Changing a nanobody's interface with D-alanine--poly(phosphoribitol) ligase subunit 2

The target is bacterial D-alanine--poly(phosphoribitol) ligase subunit 2: MTQLDRTYSQISEFVSRAFPLAKQREIGPDDSLFDNGIIDSMGTLEVIQFLEDEFGIEVSDEEMVDDHFESINRIARLVNSKLPDGLRDGQ

The starting nanobody, numbered sequentially along its chain, is: QVQLQESGGGLVQAGGSLRLSCAASGSVISINAVTWYRQAPGKQREWVATMFPSGVTQYASSVEGRFTLSRDNAKNTVYLQMNSLKPEDTAVYYCNLKRRGTSYWGQGTQVTVSS

In silico complex, binder last:
Amino acid sequence: MTQLDRTYSQISEFVSRAFPLAKQREIGPDDSLFDNGIIDSMGTLEVIQFLEDEFGIEVSDEEMVDDHFESINRIARLVNSKLPDGLRDGQ
Amino acid sequence: QVQLQESGGGLVQAGGSLRLSCAASGSVISINAVTWYRQAPGKQREWVATMFPSGVTQYASSVEGRFTLSRDNAKNTVYLQMNSLKPEDTAVYYCNLKRRGTSYWGQGTQVTVSS
């Protein structure tokens, strides 16, 4: 199990808990959270707060408006890019 | 600005134990990931373990099962309990914290494991 997989699982669990529609609609790793009505601008801020609290990372204003929050996979890749060297393959 | 101070290193026989401490100069341990690295002479710096703000921990495969992270938020300190030490664990151990794009490092503490 890769670190990216662990990161994905943590984010997926949070999204399902904070936005119950995601579980109801069985949102997959690459499904658009926006197009499926799972999150909006306020929901994005909730996700960012979770990421900062859980992983101790900081999300810049530029990263907030990028495609990083389009899907759970994209959020996981953003987080993984900020994790310590050596914690994932090919760090 | 964050200042980190490692302590607890020393000389120990193989199979022994040590507890390292990483003390921070502010209430940053509970809101940032804290990472231990080690570097042996002539080798690249190696990731050892990370404690996330949530309390979740991850370990390098070489130390998993032998090393345990813990923290005391009131003392702004993260601990690395190192059990079943091997000569291969000999290195300078550093703690690291990233905050607002900046990496903060302590000066390191030497761990020497003799056979």
């Amino acid at each position: 199990m890769t670190q990216l997989d662990r990161t994905y699982s943590q984010i997926s669990e949070f999204v399902s808990r904070a936005f119950p529609l995601a579980k109801q609609r069985e949102i997959g790793p690459d499904d658009s959270l926006f197009d499926n009505g799972i999150i909006d601008s306020m929901g994005t801020l909730e996700v960012i707060q979770f990421l900062e609290d859980e992983f101790g990372i900081e999300v810049s204003d530029e990263e907030m408006v990028d495609d990083h929050f389009e899907s759970i996979n994209r959020i996981a890749r953003l987080v993984n890019s900020k994790l310590p060297d050596g914690l994932r393959d090919g760090q | 600005q964050v200042q980190l101070q490692e302590s607890g290193g020393g000389l120990v026989q193989a199979g022994g134990s040590l507890r390292l401490s990483c003390a921070a100069s502010g209430s940053v341990i509970s809101i940032n990931a804290v990472t231990w690295y080690r570097q042996a002479p002539g080798k690249q710096r190696e990731w050892v373990a990370t404690m996330f703000p949530s309390g979740v921990t991850q370990y390098a495969s070489s130390v998993e099962g032998r090393f345990t992270l813990s923290r005391d938020n009131a003392k702004n300190t993260v601990y690395l309990q190192m059990n079943s030490l091997k000569p291969e664990d000999t290195a300078v151990y550093y703690c690291n914290l990233k905050r607002r794009g900046t990496s903060y490092w302590g000066q390191g503490t030497q761990v020497t494991v003799s056979s």

All structures and changes in binding described here come from prediction, and none has been measured.

The first mutant, A33L in CDR1, comes out ahead in the prediction. Alanine only grazes target F55 and G56, while leucine packs against F55, probably because it has the hydrophobic reach that a methyl group lacks. The pose also shifts, and binder S54 gains a backbone hydrogen bond with target E54. This becomes the working design.

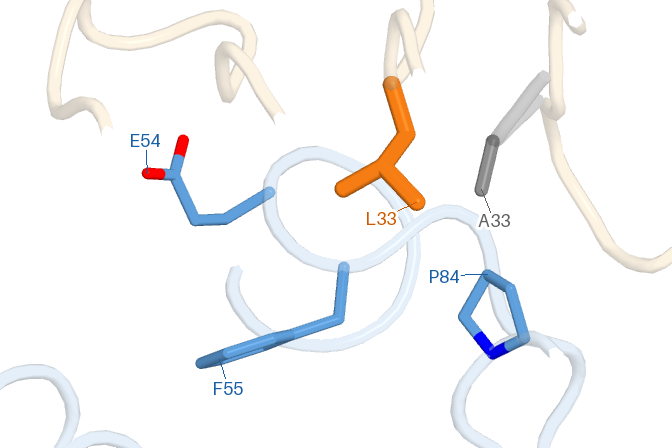
A33L near target E54, F55 and P84, with the old side chain gray, the new one orange and target residues blue. In every panel, a dashed line is a polar contact in that particular model; the text goes by what most predictions agree on, which may be fewer bonds.

F52I, in CDR2, is predicted to diminish binding greatly. The phenylalanine lies against target Q10, E54 and F55, and with isoleucine no reliable pose emerges. Both are hydrophobic, so the broad, flat ring may be what matters.

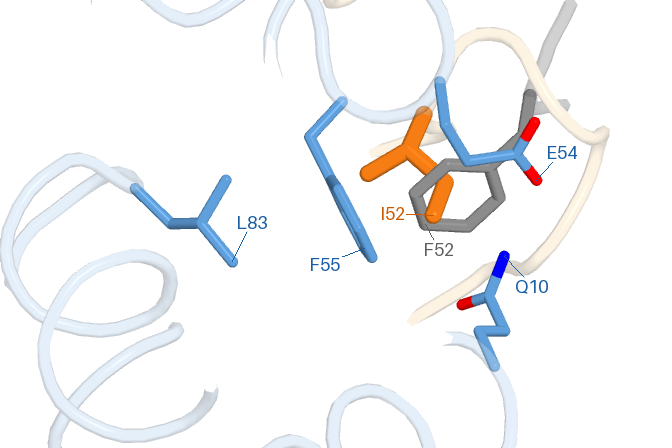
F52I with target Q10, E54, F55 and L83.

With R99N in CDR3, predicted affinity is essentially unchanged. Either side chain only brushes target G56, and the gains and losses elsewhere appear to cancel. The working design keeps arginine.

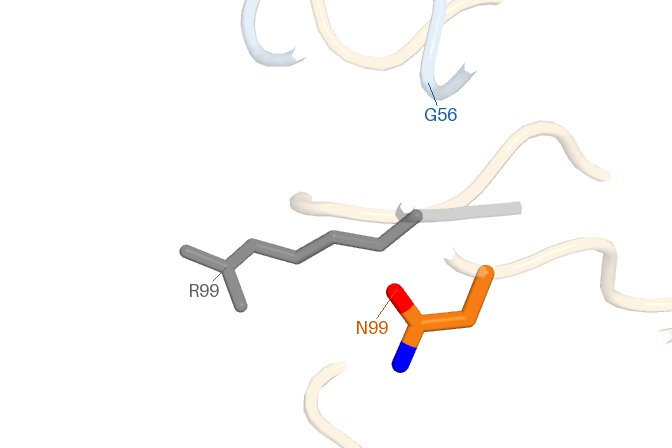
R99N beside target G56.

P53G, in CDR2, increases predicted affinity substantially. Proline rests against target E54, whereas glycine makes a hydrogen bond with it, backbone to backbone. Glycine has the amide hydrogen that proline lacks, and its flexibility may help the loop settle. Binder N32 also gains a hydrogen bond to the backbone of target D53. The swap joins A33L in the working design.

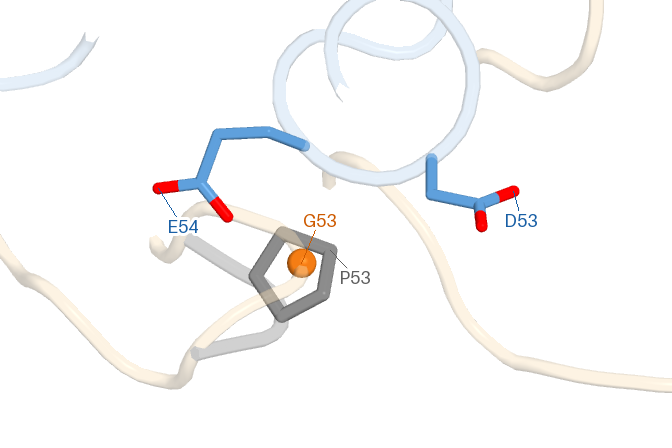
P53G beside target D53 and E54.

The mutant combining L33H, F52Y and K98G comes out far behind in the prediction. Beforehand, L33 packs against target F55 and P84, F52 against target E54, F55 and L87, and CDR3's K98 hydrogen-bonds to the backbone of target K82. Afterward there is no dependable pose. Added polarity at a hydrophobic patch could be responsible, but no single swap can be blamed.

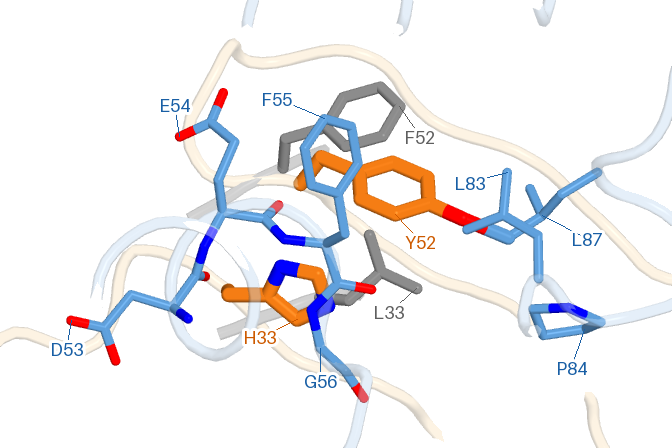
F52Y and L33H among target E54, F55, P84 and L87.

Predicted affinity decreases sharply with S54Y in CDR2. The serine hydrogen-bonds to target E54 through both backbone and side chain, and the tyrosine mutant finds no convincing pose. A hydroxyl on a bulky ring probably cannot substitute for one held close to the backbone.

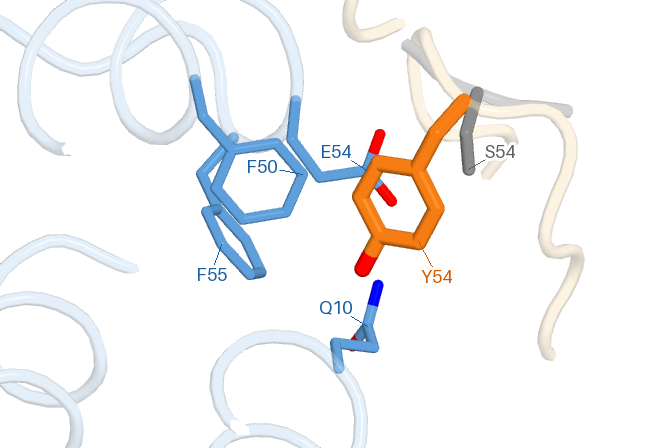
S54Y laid onto the earlier design's pose, with target Q10, F50, E54 and F55.

F52R is predicted to diminish binding by a wide margin. Arginine still lies against target E54 and F55 and adds hydrogen bonds to target T7 and Q10, but gives up phenylalanine's contact with target L87. Binder Q58 also loses target Q3 and L87. The new polar contacts seem a poor exchange for the ring's hydrophobic packing.

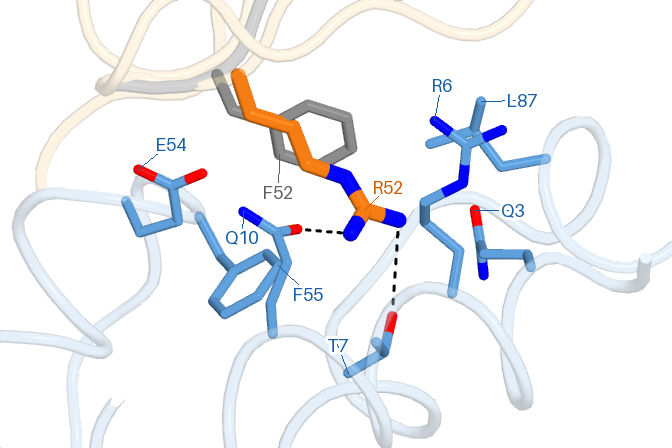
F52R with target T7, Q10, E54, F55 and L87.

Q58E, in CDR2, comes out behind in the prediction. Glutamine hydrogen-bonds to target Q3 and packs against target L87, while glutamate does neither and barely reaches target R6. The likely problem is a charge introduced without a firm partner. Binder L33 also loses target P84.

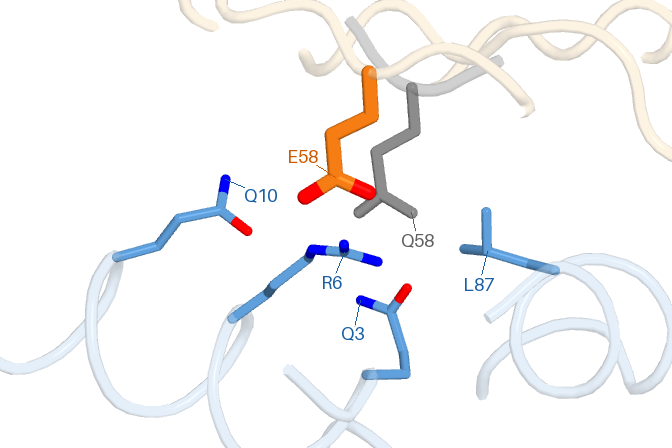
Q58E with target Q3, R6, Q10 and L87.

T35S, in CDR1, leaves predicted binding about level. Threonine hardly touches target P84 and serine has no persistent contact, so the methyl group appears to contribute little. The swap is not carried forward.

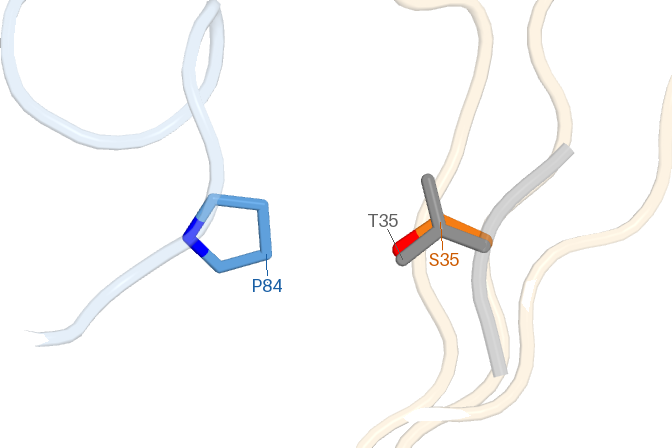
T35S near target P84.

Predicted affinity decreases with K98R. Lysine's hydrogen bond to the backbone of target K82 gives way to arginine lying against target G56 and P84, while binder L33 loses P84. The charge is the same, so the wider guanidinium may be disturbing the packing nearby.

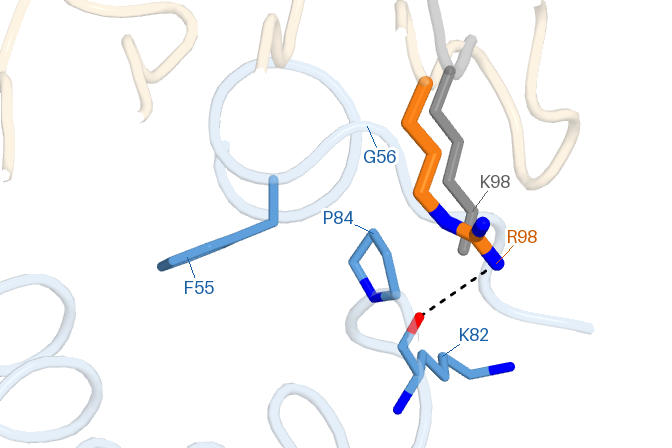
K98R with target F55, G56, K82 and P84.

G101N, in CDR3, falls far behind in the prediction. Asparagine keeps glycine's main-chain hydrogen bond with target G56, adds packing against target I57 and E58, and hydrogen-bonds to the latter's backbone. However, binder R100 loses its salt bridge to target E52, and binder Q58 loses target Q3 and L87. Making room for a side chain may cost more across the interface than it earns locally.

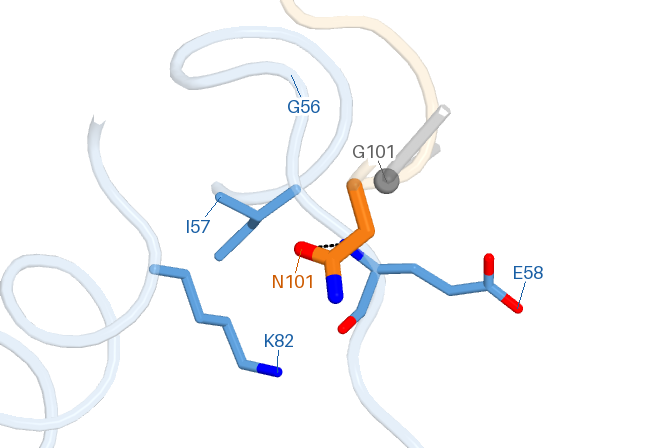
G101N with target G56, I57, E58 and K82.

L33S is predicted to diminish binding heavily. Leucine spans target F55 and P84, whereas serine reaches only F55, and binder T50 loses target L87. Together with the earlier gain over alanine, this suggests that the site favors a sizable hydrophobic side chain.

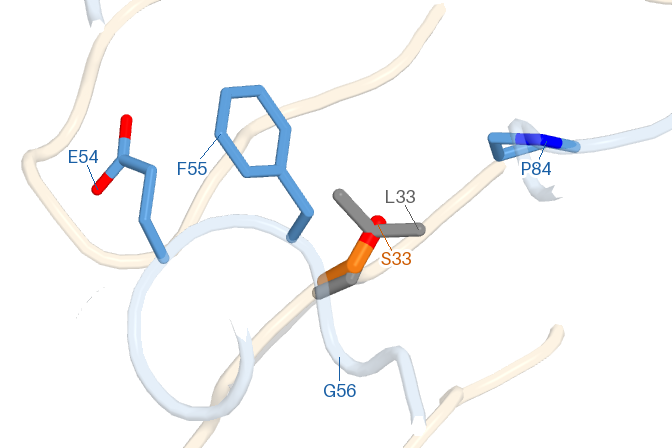
L33S with target E54, F55, G56 and P84.

R100K, in CDR3, makes no appreciable difference to predicted affinity. Lysine preserves both the salt bridge to target E52 and the main-chain hydrogen bond with target G56, so either long, positive side chain seems to serve. Arginine stays in the working design.

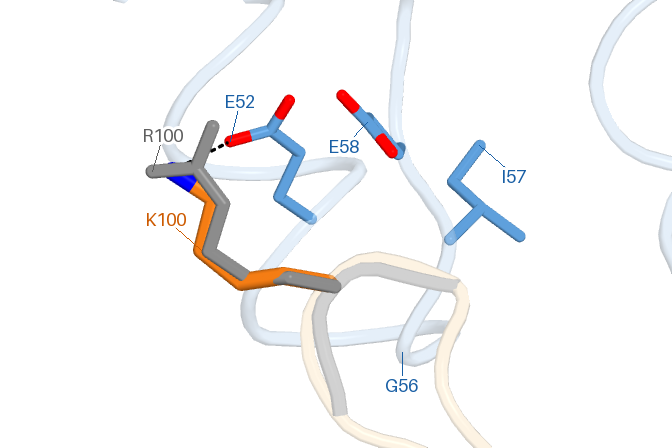
R100K with target E52, G56, I57 and E58.

With T50F in CDR2, predicted affinity decreases steeply. Threonine packs against target L87, and phenylalanine touches both that residue and target P84, while binder Q58 loses L87. The contacts do not explain so large a drop, though crowding by the ring is possible.

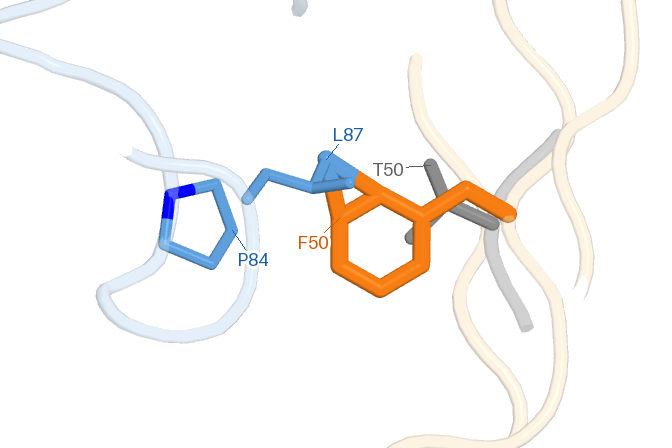
T50F beside target P84 and L87.

T35L comes out behind in the prediction. Leucine packs against target P84, which threonine only skims, but binder K98 loses its hydrogen bond to target K82 and binder Q58 loses target L87. Since serine is tolerated, extra bulk here may unsettle neighboring contacts.

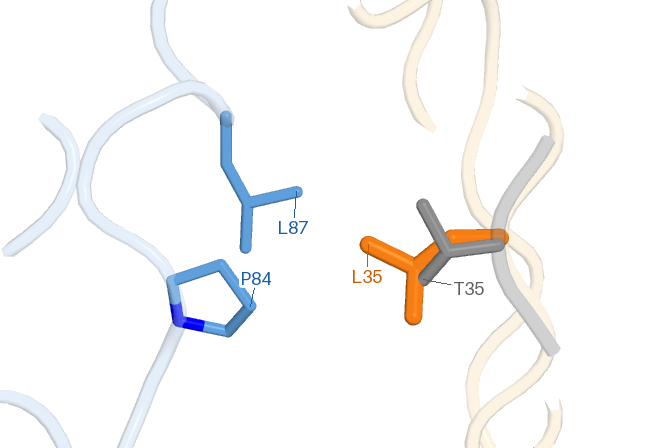
T35L beside target P84 and L87.

F52H brings a large decrease in predicted affinity. Histidine keeps phenylalanine's contacts with target E54 and F55 but misses target L87, and the salt bridge from binder R100 to target E52 disappears. Considering isoleucine and arginine too, the position seems to need a ring that is both large and nonpolar.

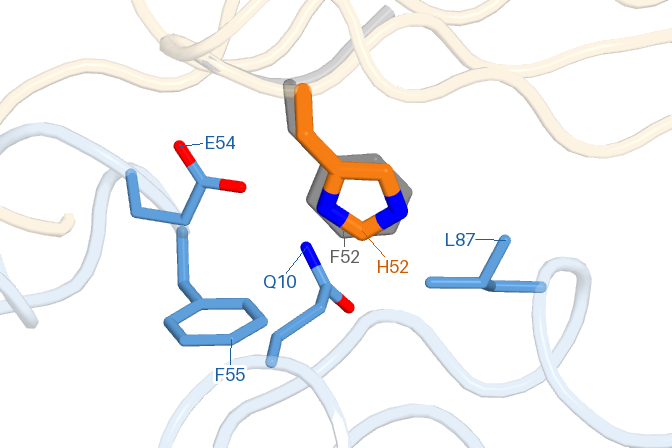
F52H with target Q10, E54, F55 and L87.

Together, N32Y, Q58E and K98V are predicted to boost binding. In CDR1, tyrosine gives up asparagine's contacts with target D53 and makes no lasting ones of its own. Valine trades lysine's hydrogen bond to target K82 for packing against target G56. Binder E58 exchanges glutamine's contacts with target Q3 and L87 for salt bridges to target R6 and R88, and binder W47 and F52 now also pack against R88. Q58E alone lowers predicted affinity and forms neither bridge, so its effect seems to depend on its companions, and no one swap can take the credit. All three enter the working design.

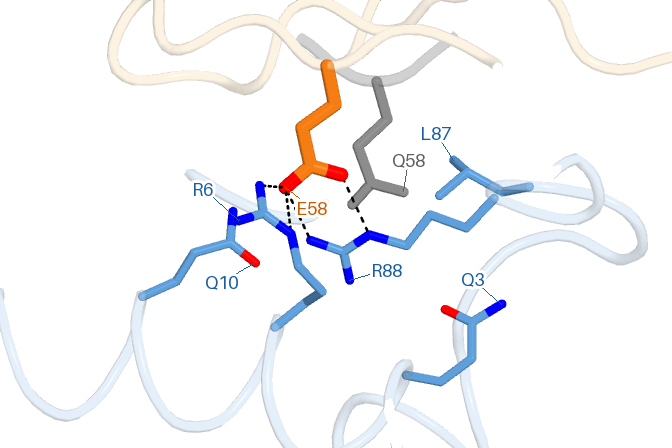
Q58E with target Q3, R6, Q10, L87 and R88.

The best design of the run carries N32Y, A33L, P53G, Q58E and K98V, and comes out far ahead of the start in the prediction, with a confidently modelled interface: QVQLQESGGGLVQAGGSLRLSCAASGSVISIYLVTWYRQAPGKQREWVATMFGSGVTEYASSVEGRFTLSRDNAKNTVYLQMNSLKPEDTAVYYCNLVRRGTSYWGQGTQVTVSS

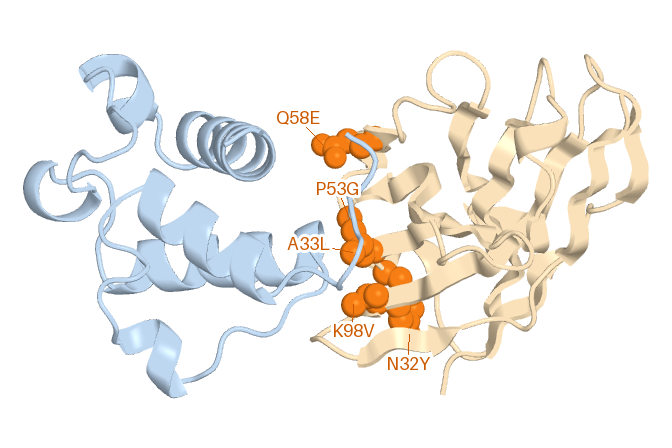
The whole final complex, with the target pale blue, the binder pale orange and side chains that differ from the start as orange spheres.

The predictions favor hydrophobic cover for target F55, from leucine at binder position 33, which also reaches target P84, and phenylalanine at 52. Framework W47 lies against target L87 and R88, although it is never varied. Target E54 is best met by a compact CDR2 that offers hydrogen bonds, with glycine at 53 and serine at 54. In CDR3, binder R100 and G101 bond to the backbone of target G56, and either arginine or lysine at 100 pairs with target E52. Glutamate at binder position 58 is favored only alongside Y32 and V98, where it reaches target R6 and R88.

The predictions disfavor a small polar residue at binder position 33, replacing the phenylalanine at 52, arginine at 98, and added bulk at 35, 50, 54 or 101. Several of those swaps make new local contacts and still lower predicted affinity, so each gain needs weighing against what the rest of the interface gives up.